Engineer: The target is PTS ascorbate transporter subunit IIB from Agrococcus.

Target sequence: MRIVTVCGAGVGTSAILATTVRRALARLDVEAEVAASSTDDVARDAADAQLVLTTPEWFTRVRAEAGTAHVAVVDRIMDLEAVTSVLEREL

Starting minibinder: SNEMKEKRKDEVYEAFKDVGQKELLSIVESAKDEVFDEVEGSDDDEDEIFFKILVRAHEKLMALKAAKAAQ

Modelled complex:
Amino acid sequence: MRIVTVCGAGVGTSAILATTVRRALARLDVEAEVAASSTDDVARDAADAQLVLTTPEWFTRVRAEAGTAHVAVVDRIMDLEAVTSVLEREL
Amino acid sequence: SNEMKEKRKDEVYEAFKDVGQKELLSIVESAKDEVFDEVEGSDDDEDEIFFKILVRAHEKLMALKAAKAAQ
Repeated sequence: MRIVTVCGAGVGTSAILATTVRRALARLDVEAEVAASSTDDVARDAADAQLVLTTPEWFTRVRAEAGTAHVAVVDRIMDLEAVTSVLEREL
Repeated sequence: SNEMKEKRKDEVYEAFKDVGQKELLSIVESAKDEVFDEVEGSDDDEDEIFFKILVRAHEKLMALKAAKAAQ
């Protein structure tokens, strides 16, 4: 299982979302690889991913480039509860 | 230690839980710029730099709250 996070042109804030995902996975006791990406790199980085998490601002761009991955949205990148809920639904 | 870092991350997440996304991104971007200036040329790895960014963002949020409380 591979999950990619994208919430900006750079990887900095995507890395924060990736950390939130890792914390949510730990709460759920689920094993998955998590990688932070960017809007410029998502087509490459998500080619082998099952799930891409993003934010509303970037959703349309990410959806267009994520290939076969399912794309889900969270409103705030440090919202552990929201990310946990998305993972429960999508995994 | 890793236990201390995880406890600090918990504090950061609790502090930001009610902060809107736009304000959060602004604070994090400022924290990132400050940390990158401080670590230029250092031996810190990516995980350590990332942790410093989270800590700096938390400090900046607390400073903003303190300044508002002093009005």

Analyst: All structures and outcomes here come from prediction, and none from measurement.

Engineer: The first trial is Val12Tyr, in the binder's first helix. How does it fare?

Analyst: It underperforms badly in silico, so the starting design remains the parent. Val12 only grazes the target's Met78, and with tyrosine the binder cannot be placed reliably. The large ring may not fit there, though that is only an inference.

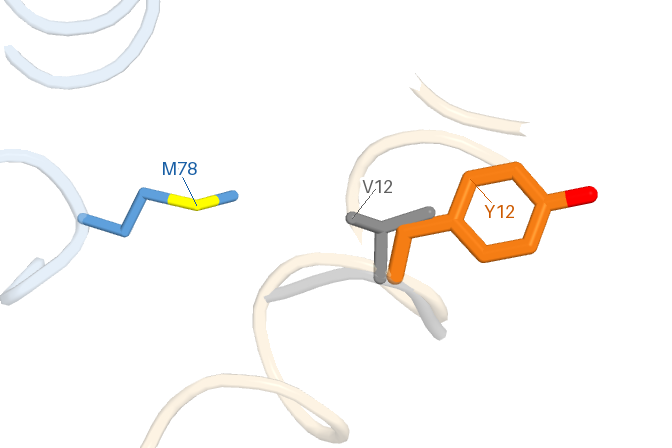
Val12Tyr near target Met78, with the variant laid onto the parent's pose, the old side chain gray, the new one orange and the target residue blue. The close-ups each come from a single predicted structure, whose polar contacts are dashed; the description keeps to bonds found in a majority of the models.

Engineer: What about Lys9Ile, in the same helix?

Analyst: The predicted effect is positive, and this variant becomes the parent. Lys9 makes only glancing contact with the target's Arg23, whereas isoleucine packs against it. A branched hydrocarbon plausibly suits the arginine's aliphatic stem, and the mutation also removes a positive charge from beside another.

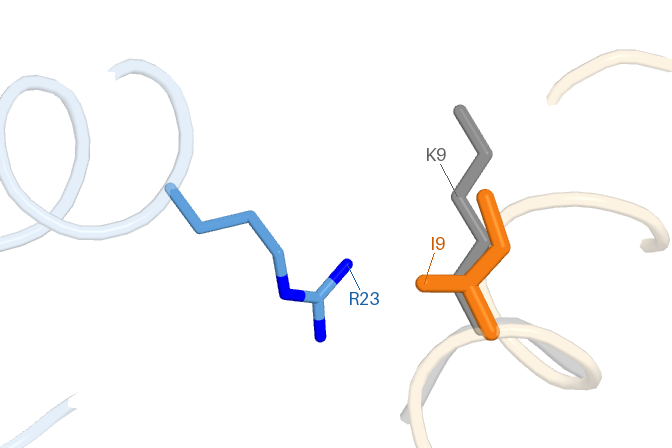
Lys9Ile beside Arg23 of the target.

Engineer: And Phe16Lys, further along that helix?

Analyst: It is predicted to bind far worse and is dropped. Phe16 rests against the target's Met78 while its backbone hydrogen-bonds to target Arg76. With lysine, no dependable pose emerges. Aromatic rings pair well with methionine, and a flexible, charged side chain is probably a poor substitute.

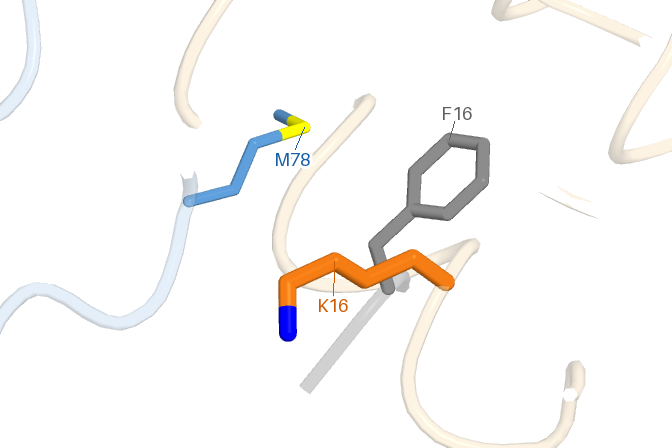
Phe16Lys with the target's Met78.

Engineer: What does Phe50Thr do in the third helix?

Analyst: It outperforms the parent by a wide margin in silico and is carried forward with Lys9Ile. The phenylalanine lies across the target's Ala15, Ile16 and Thr19, while threonine packs only against Ala15. Lost contact does not itself explain a gain, but a smaller side chain may let the binder sit more comfortably against this target helix.

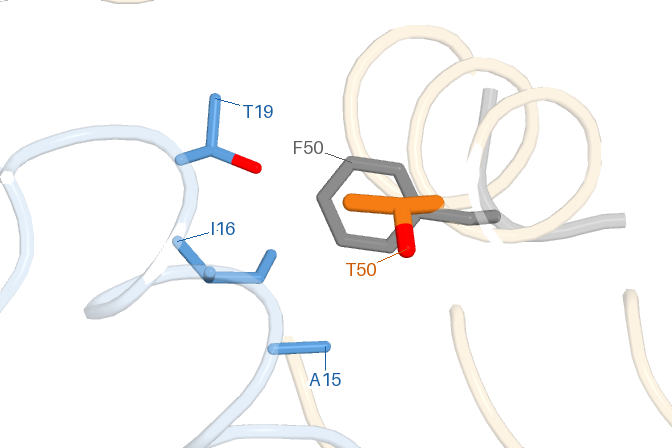
Phe50Thr facing target residues Ala15, Ile16 and Thr19.

Engineer: Back in the first helix, how does Lys17Trp do?

Analyst: The predicted effect is neutral, so Lys17 stays. Lysine and tryptophan both merely brush the target's Arg76, and the larger ring finds no real packing. Elsewhere, binder Val28 loses its contact with target Ile16, at no evident net cost.

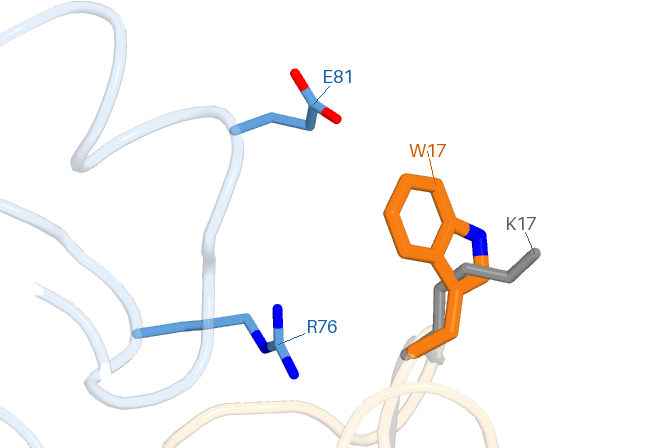
Lys17Trp with Arg76 and Glu81 of the target.

Engineer: What happens with Val19Ile, in the loop after that helix?

Analyst: It is predicted to bind about as well as the parent and is not kept. Either residue hydrogen-bonds to the target's Arg76 through its own backbone, which may be why an extra side-chain carbon matters so little.

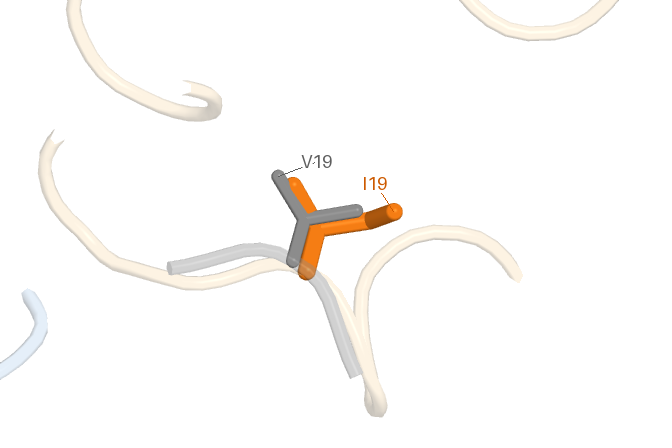
Val19Ile, with no target residue near enough to be drawn.

Engineer: How about Gln21Gly, in the second helix?

Analyst: That is expected to reduce affinity, and the parent stands. Gln21 packs against the target's Asp75 and Arg76 and hydrogen-bonds to the backbone of Ile77 in the same loop. Glycine has no side chain to do this and only skims Asp75 and Arg76.

Other contacts shift too. Binder Val12, Val28 and Thr50 gain packing against target Met78, Thr13 and Ile16, respectively, while binder Tyr13 loses its hydrogen bond to the backbone of target Thr20 and its packing against Arg23. The gains apparently fail to cover the losses.

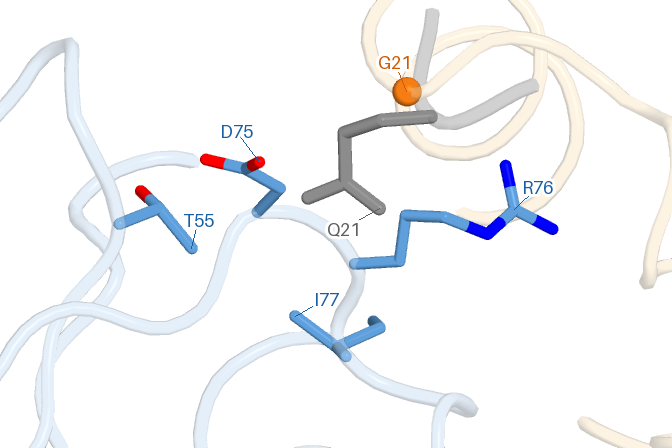
Gln21Gly among target residues Thr55, Asp75, Arg76 and Ile77.

Engineer: And Lys32Ala, also in the second helix?

Analyst: This one is predicted to bind better, so it joins Lys9Ile and Phe50Thr in the parent. Neither lysine nor alanine has more than marginal contact with the target's Gly12. However, binder Val28 now packs against target Thr13, and binder Phe36 against Gly12. Trimming the long, charged side chain may let the neighbouring turns settle onto the target.

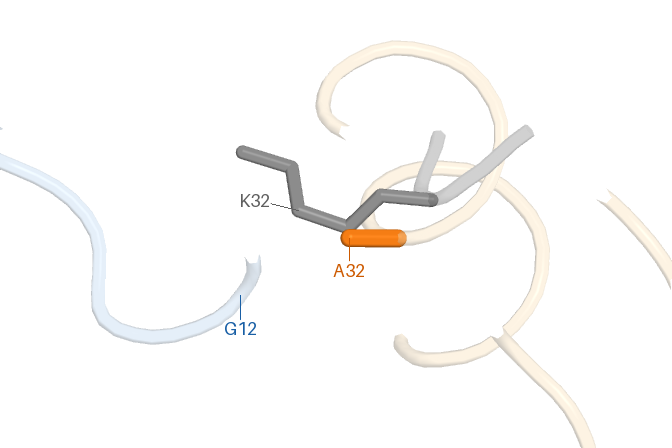
Lys32Ala near the target's Gly12.

Engineer: What comes of Glu6Gln, early in the first helix?

Analyst: The predicted effect is strongly negative, and Glu6 is retained. The glutamate forms a salt bridge with the target's Arg23. Glutamine holds no consistent contact, and the binder adopts another pose. Because the two side chains are similar in size, the negative charge is probably what helps orient the binder.

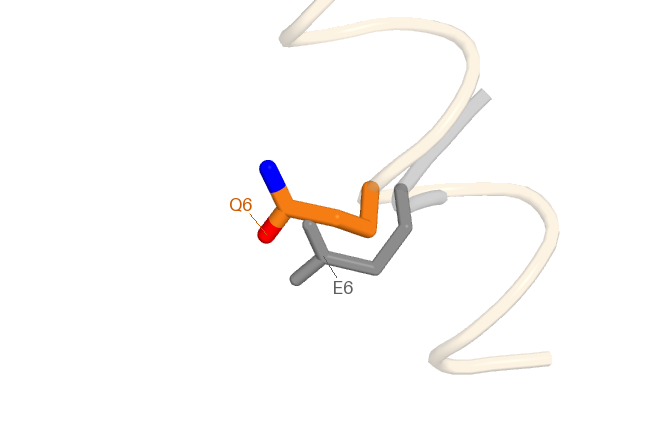
Glu6Gln, with the parent laid onto the new pose and no target residue close enough to be drawn.

Engineer: Does the same substitution in the second helix, Glu29Gln, change anything?

Analyst: Expected affinity is essentially unchanged, as is the parent. Glu29 lies against the target's Thr13, and glutamine hardly reaches it. This glutamate has no salt bridge with the target to lose, which may explain the contrast with Glu6.

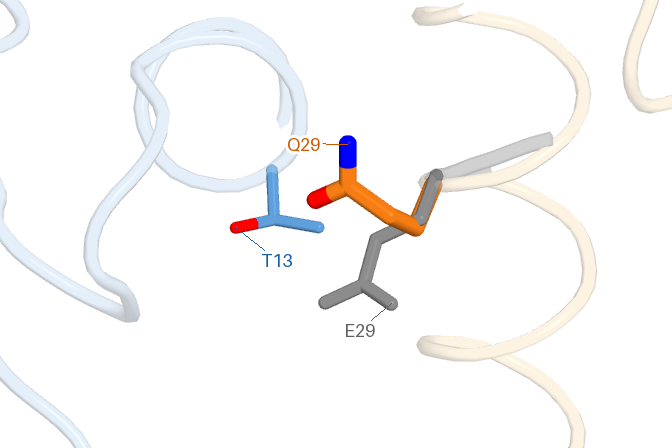
Glu29Gln beside target Thr13.

Engineer: What if Thr50Phe restores the original residue in the third helix?

Analyst: It underperforms severely in silico, so threonine stays. Thr50 sits against the target's Ala15, whereas phenylalanine meets target Ile16 and Met78 in a different pose. This agrees with the earlier trial at this position and suggests that the ring is awkward to accommodate near Ala15.

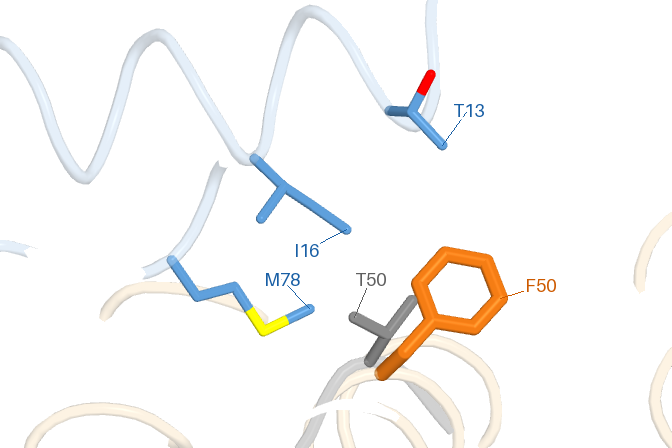
Thr50Phe with target Thr13, Ile16 and Met78, the parent laid onto the new pose.

Engineer: How does Gln21Asp fare in the second helix?

Analyst: It is expected to reduce affinity sharply and is discarded. Glutamine packs along the target's Asp75 and Arg76 and bonds to the Ile77 backbone, but the aspartate variant has no trustworthy pose. Aspartate is shorter, lacks the amide's hydrogen-bond donor and would bring negative charge near Asp75. Any of these could contribute.

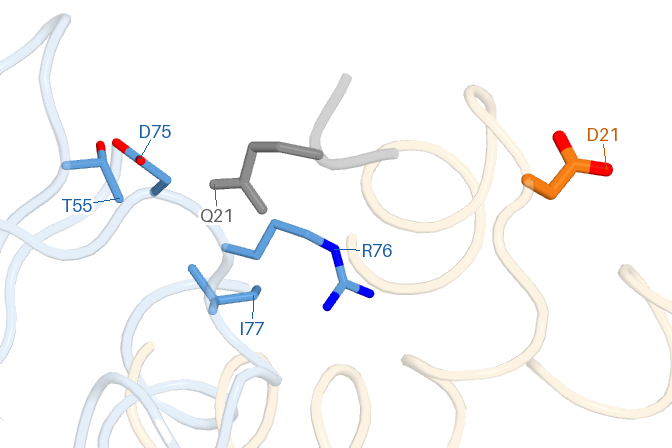
Gln21Asp laid onto the parent's pose, with target Thr55, Asp75, Arg76 and Ile77.

Engineer: And Gln21Gly again, now that the parent carries Lys32Ala?

Analyst: Once more it is predicted to bind worse, and Gln21 remains. The hydrogen bond to the target's Ile77 disappears, contact with Asp75 and Arg76 becomes faint, and binder Thr50 comes away from target Ala15. The changes elsewhere differ between the two glycine trials, so losing glutamine's own contacts is the likelier common cause.

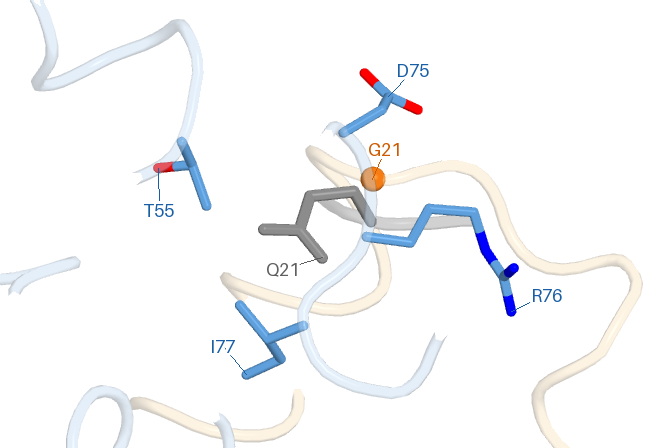
Gln21Gly with Thr55, Asp75, Arg76 and Ile77 of the target.

Engineer: What is the effect of Phe36Asn, further down the second helix?

Analyst: It performs on a par with the parent in silico and is not adopted. Phe36 covers the target's Gly12, while asparagine makes no lasting contact. That packing seems dispensable, which cautions against crediting it for the Lys32Ala result.

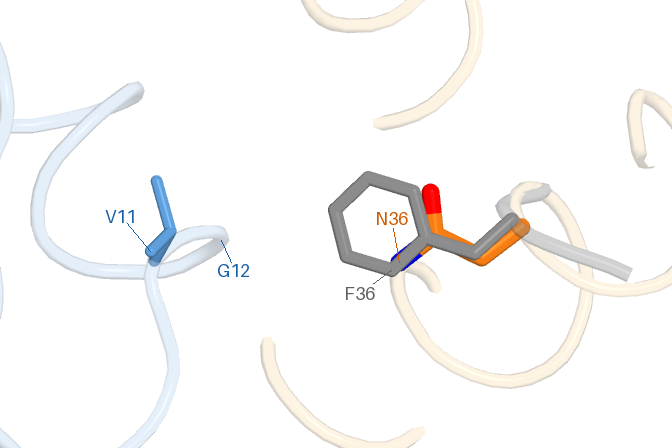
Phe36Asn near target Val11 and Gly12.

Engineer: What about Leu25Met, in the same helix?

Analyst: The predicted effect is negligible, so Leu25 stays. Leucine packs against the target's Thr13 and Ile77, and methionine keeps those partners while also reaching target Cys7. Either hydrophobic side chain appears to fill the space adequately.

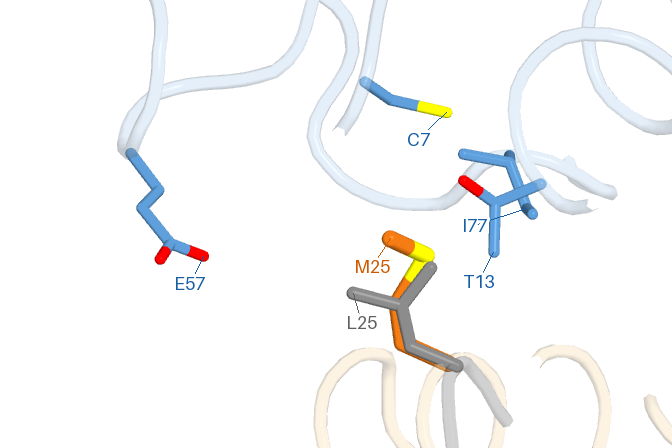
Leu25Met among target residues Cys7, Thr13, Glu57 and Ile77.

Engineer: How does Tyr13Glu do in the first helix?

Analyst: It underperforms in silico and is set aside. Tyr13 hydrogen-bonds to both the side chain and backbone of the target's Thr20 and packs against Thr20 and Met78. With glutamate the binder docks differently, and the new residue lies against target Gly10 and bonds to the backbones of Val11, Gly12 and Thr13. Backbone amides can suit a carboxylate, but this arrangement apparently does not replace tyrosine's combination of ring and hydroxyl.

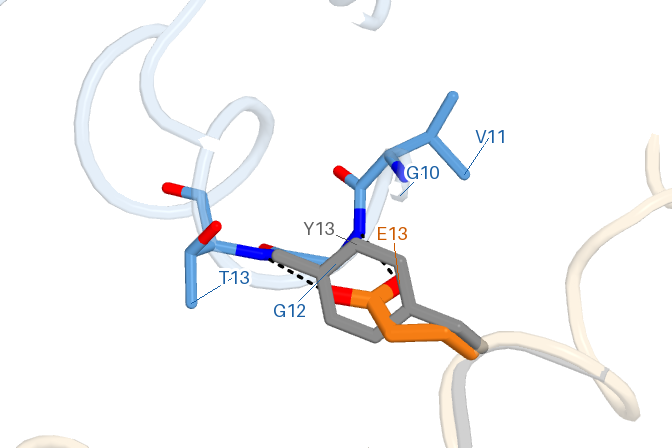
Tyr13Glu with target Gly10, Val11, Gly12 and Thr13, the parent laid onto the new pose.

Engineer: And Thr50Glu, in the third helix?

Analyst: The predicted effect is negative, so the parent keeps Thr50. Threonine's contact with the target's Ala15 gives way to glutamate packing against target Met78 in an altered pose. Like phenylalanine, glutamate may be too large for the spot, and its charge is probably ill suited to the nonpolar Ala15.

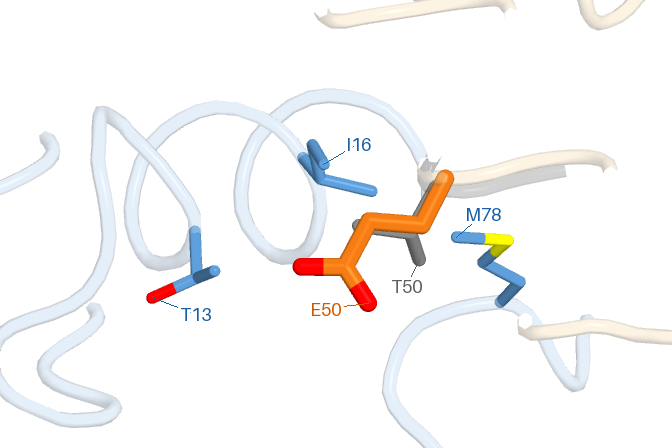
Thr50Glu with target Thr13, Ile16 and Met78, the parent overlaid on the new pose.

Engineer: Which design comes out best overall?

Analyst: The one carrying Lys9Ile, Lys32Ala and Phe50Thr. It is predicted to bind far better than the starting design, and its interface is modelled with confidence.

Final sequence: SNEMKEKRIDEVYEAFKDVGQKELLSIVESAADEVFDEVEGSDDDEDEITFKILVRAHEKLMALKAAKAAQ

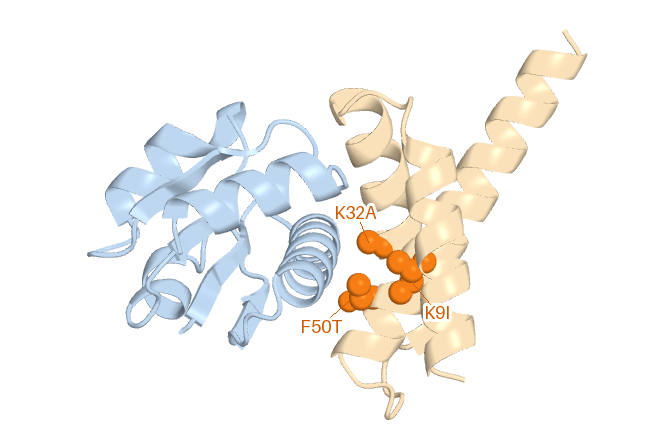
The whole final complex, with the target pale blue, the binder pale orange and the side chains that differ from the start as orange spheres.

Engineer: So what does this target want from a binder?

Analyst: Around the target's Arg23, the predictions favor negative charge together with hydrophobic packing. Binder Glu6 and Asp10 form salt bridges to it, although Asp10 is untested, and Ile9 lies alongside. They also favor aromatic residues in the first helix, with Tyr13 against target Thr20 and Met78, and Phe16 against Met78. The target loop from Asp75 to Ile77 prefers glutamine at binder position 21 over glycine or aspartate, probably for its reach and neutral amide.

Binder Leu24, Leu25, Val28 and Leu54 supply hydrophobic packing across the target's Thr13, Ile16, Ile77 and Met78. Of these, only Leu25 is varied, and it tolerates methionine. Small side chains do best at binder positions 32 and 50, while the mutations tried at 17, 19, 29 and 36 make little difference.

The predictions argue against neutralizing Glu6, shortening Gln21, swapping Tyr13 or Phe16 for a charged residue, putting tyrosine at position 12, or placing a bulky or acidic side chain at position 50.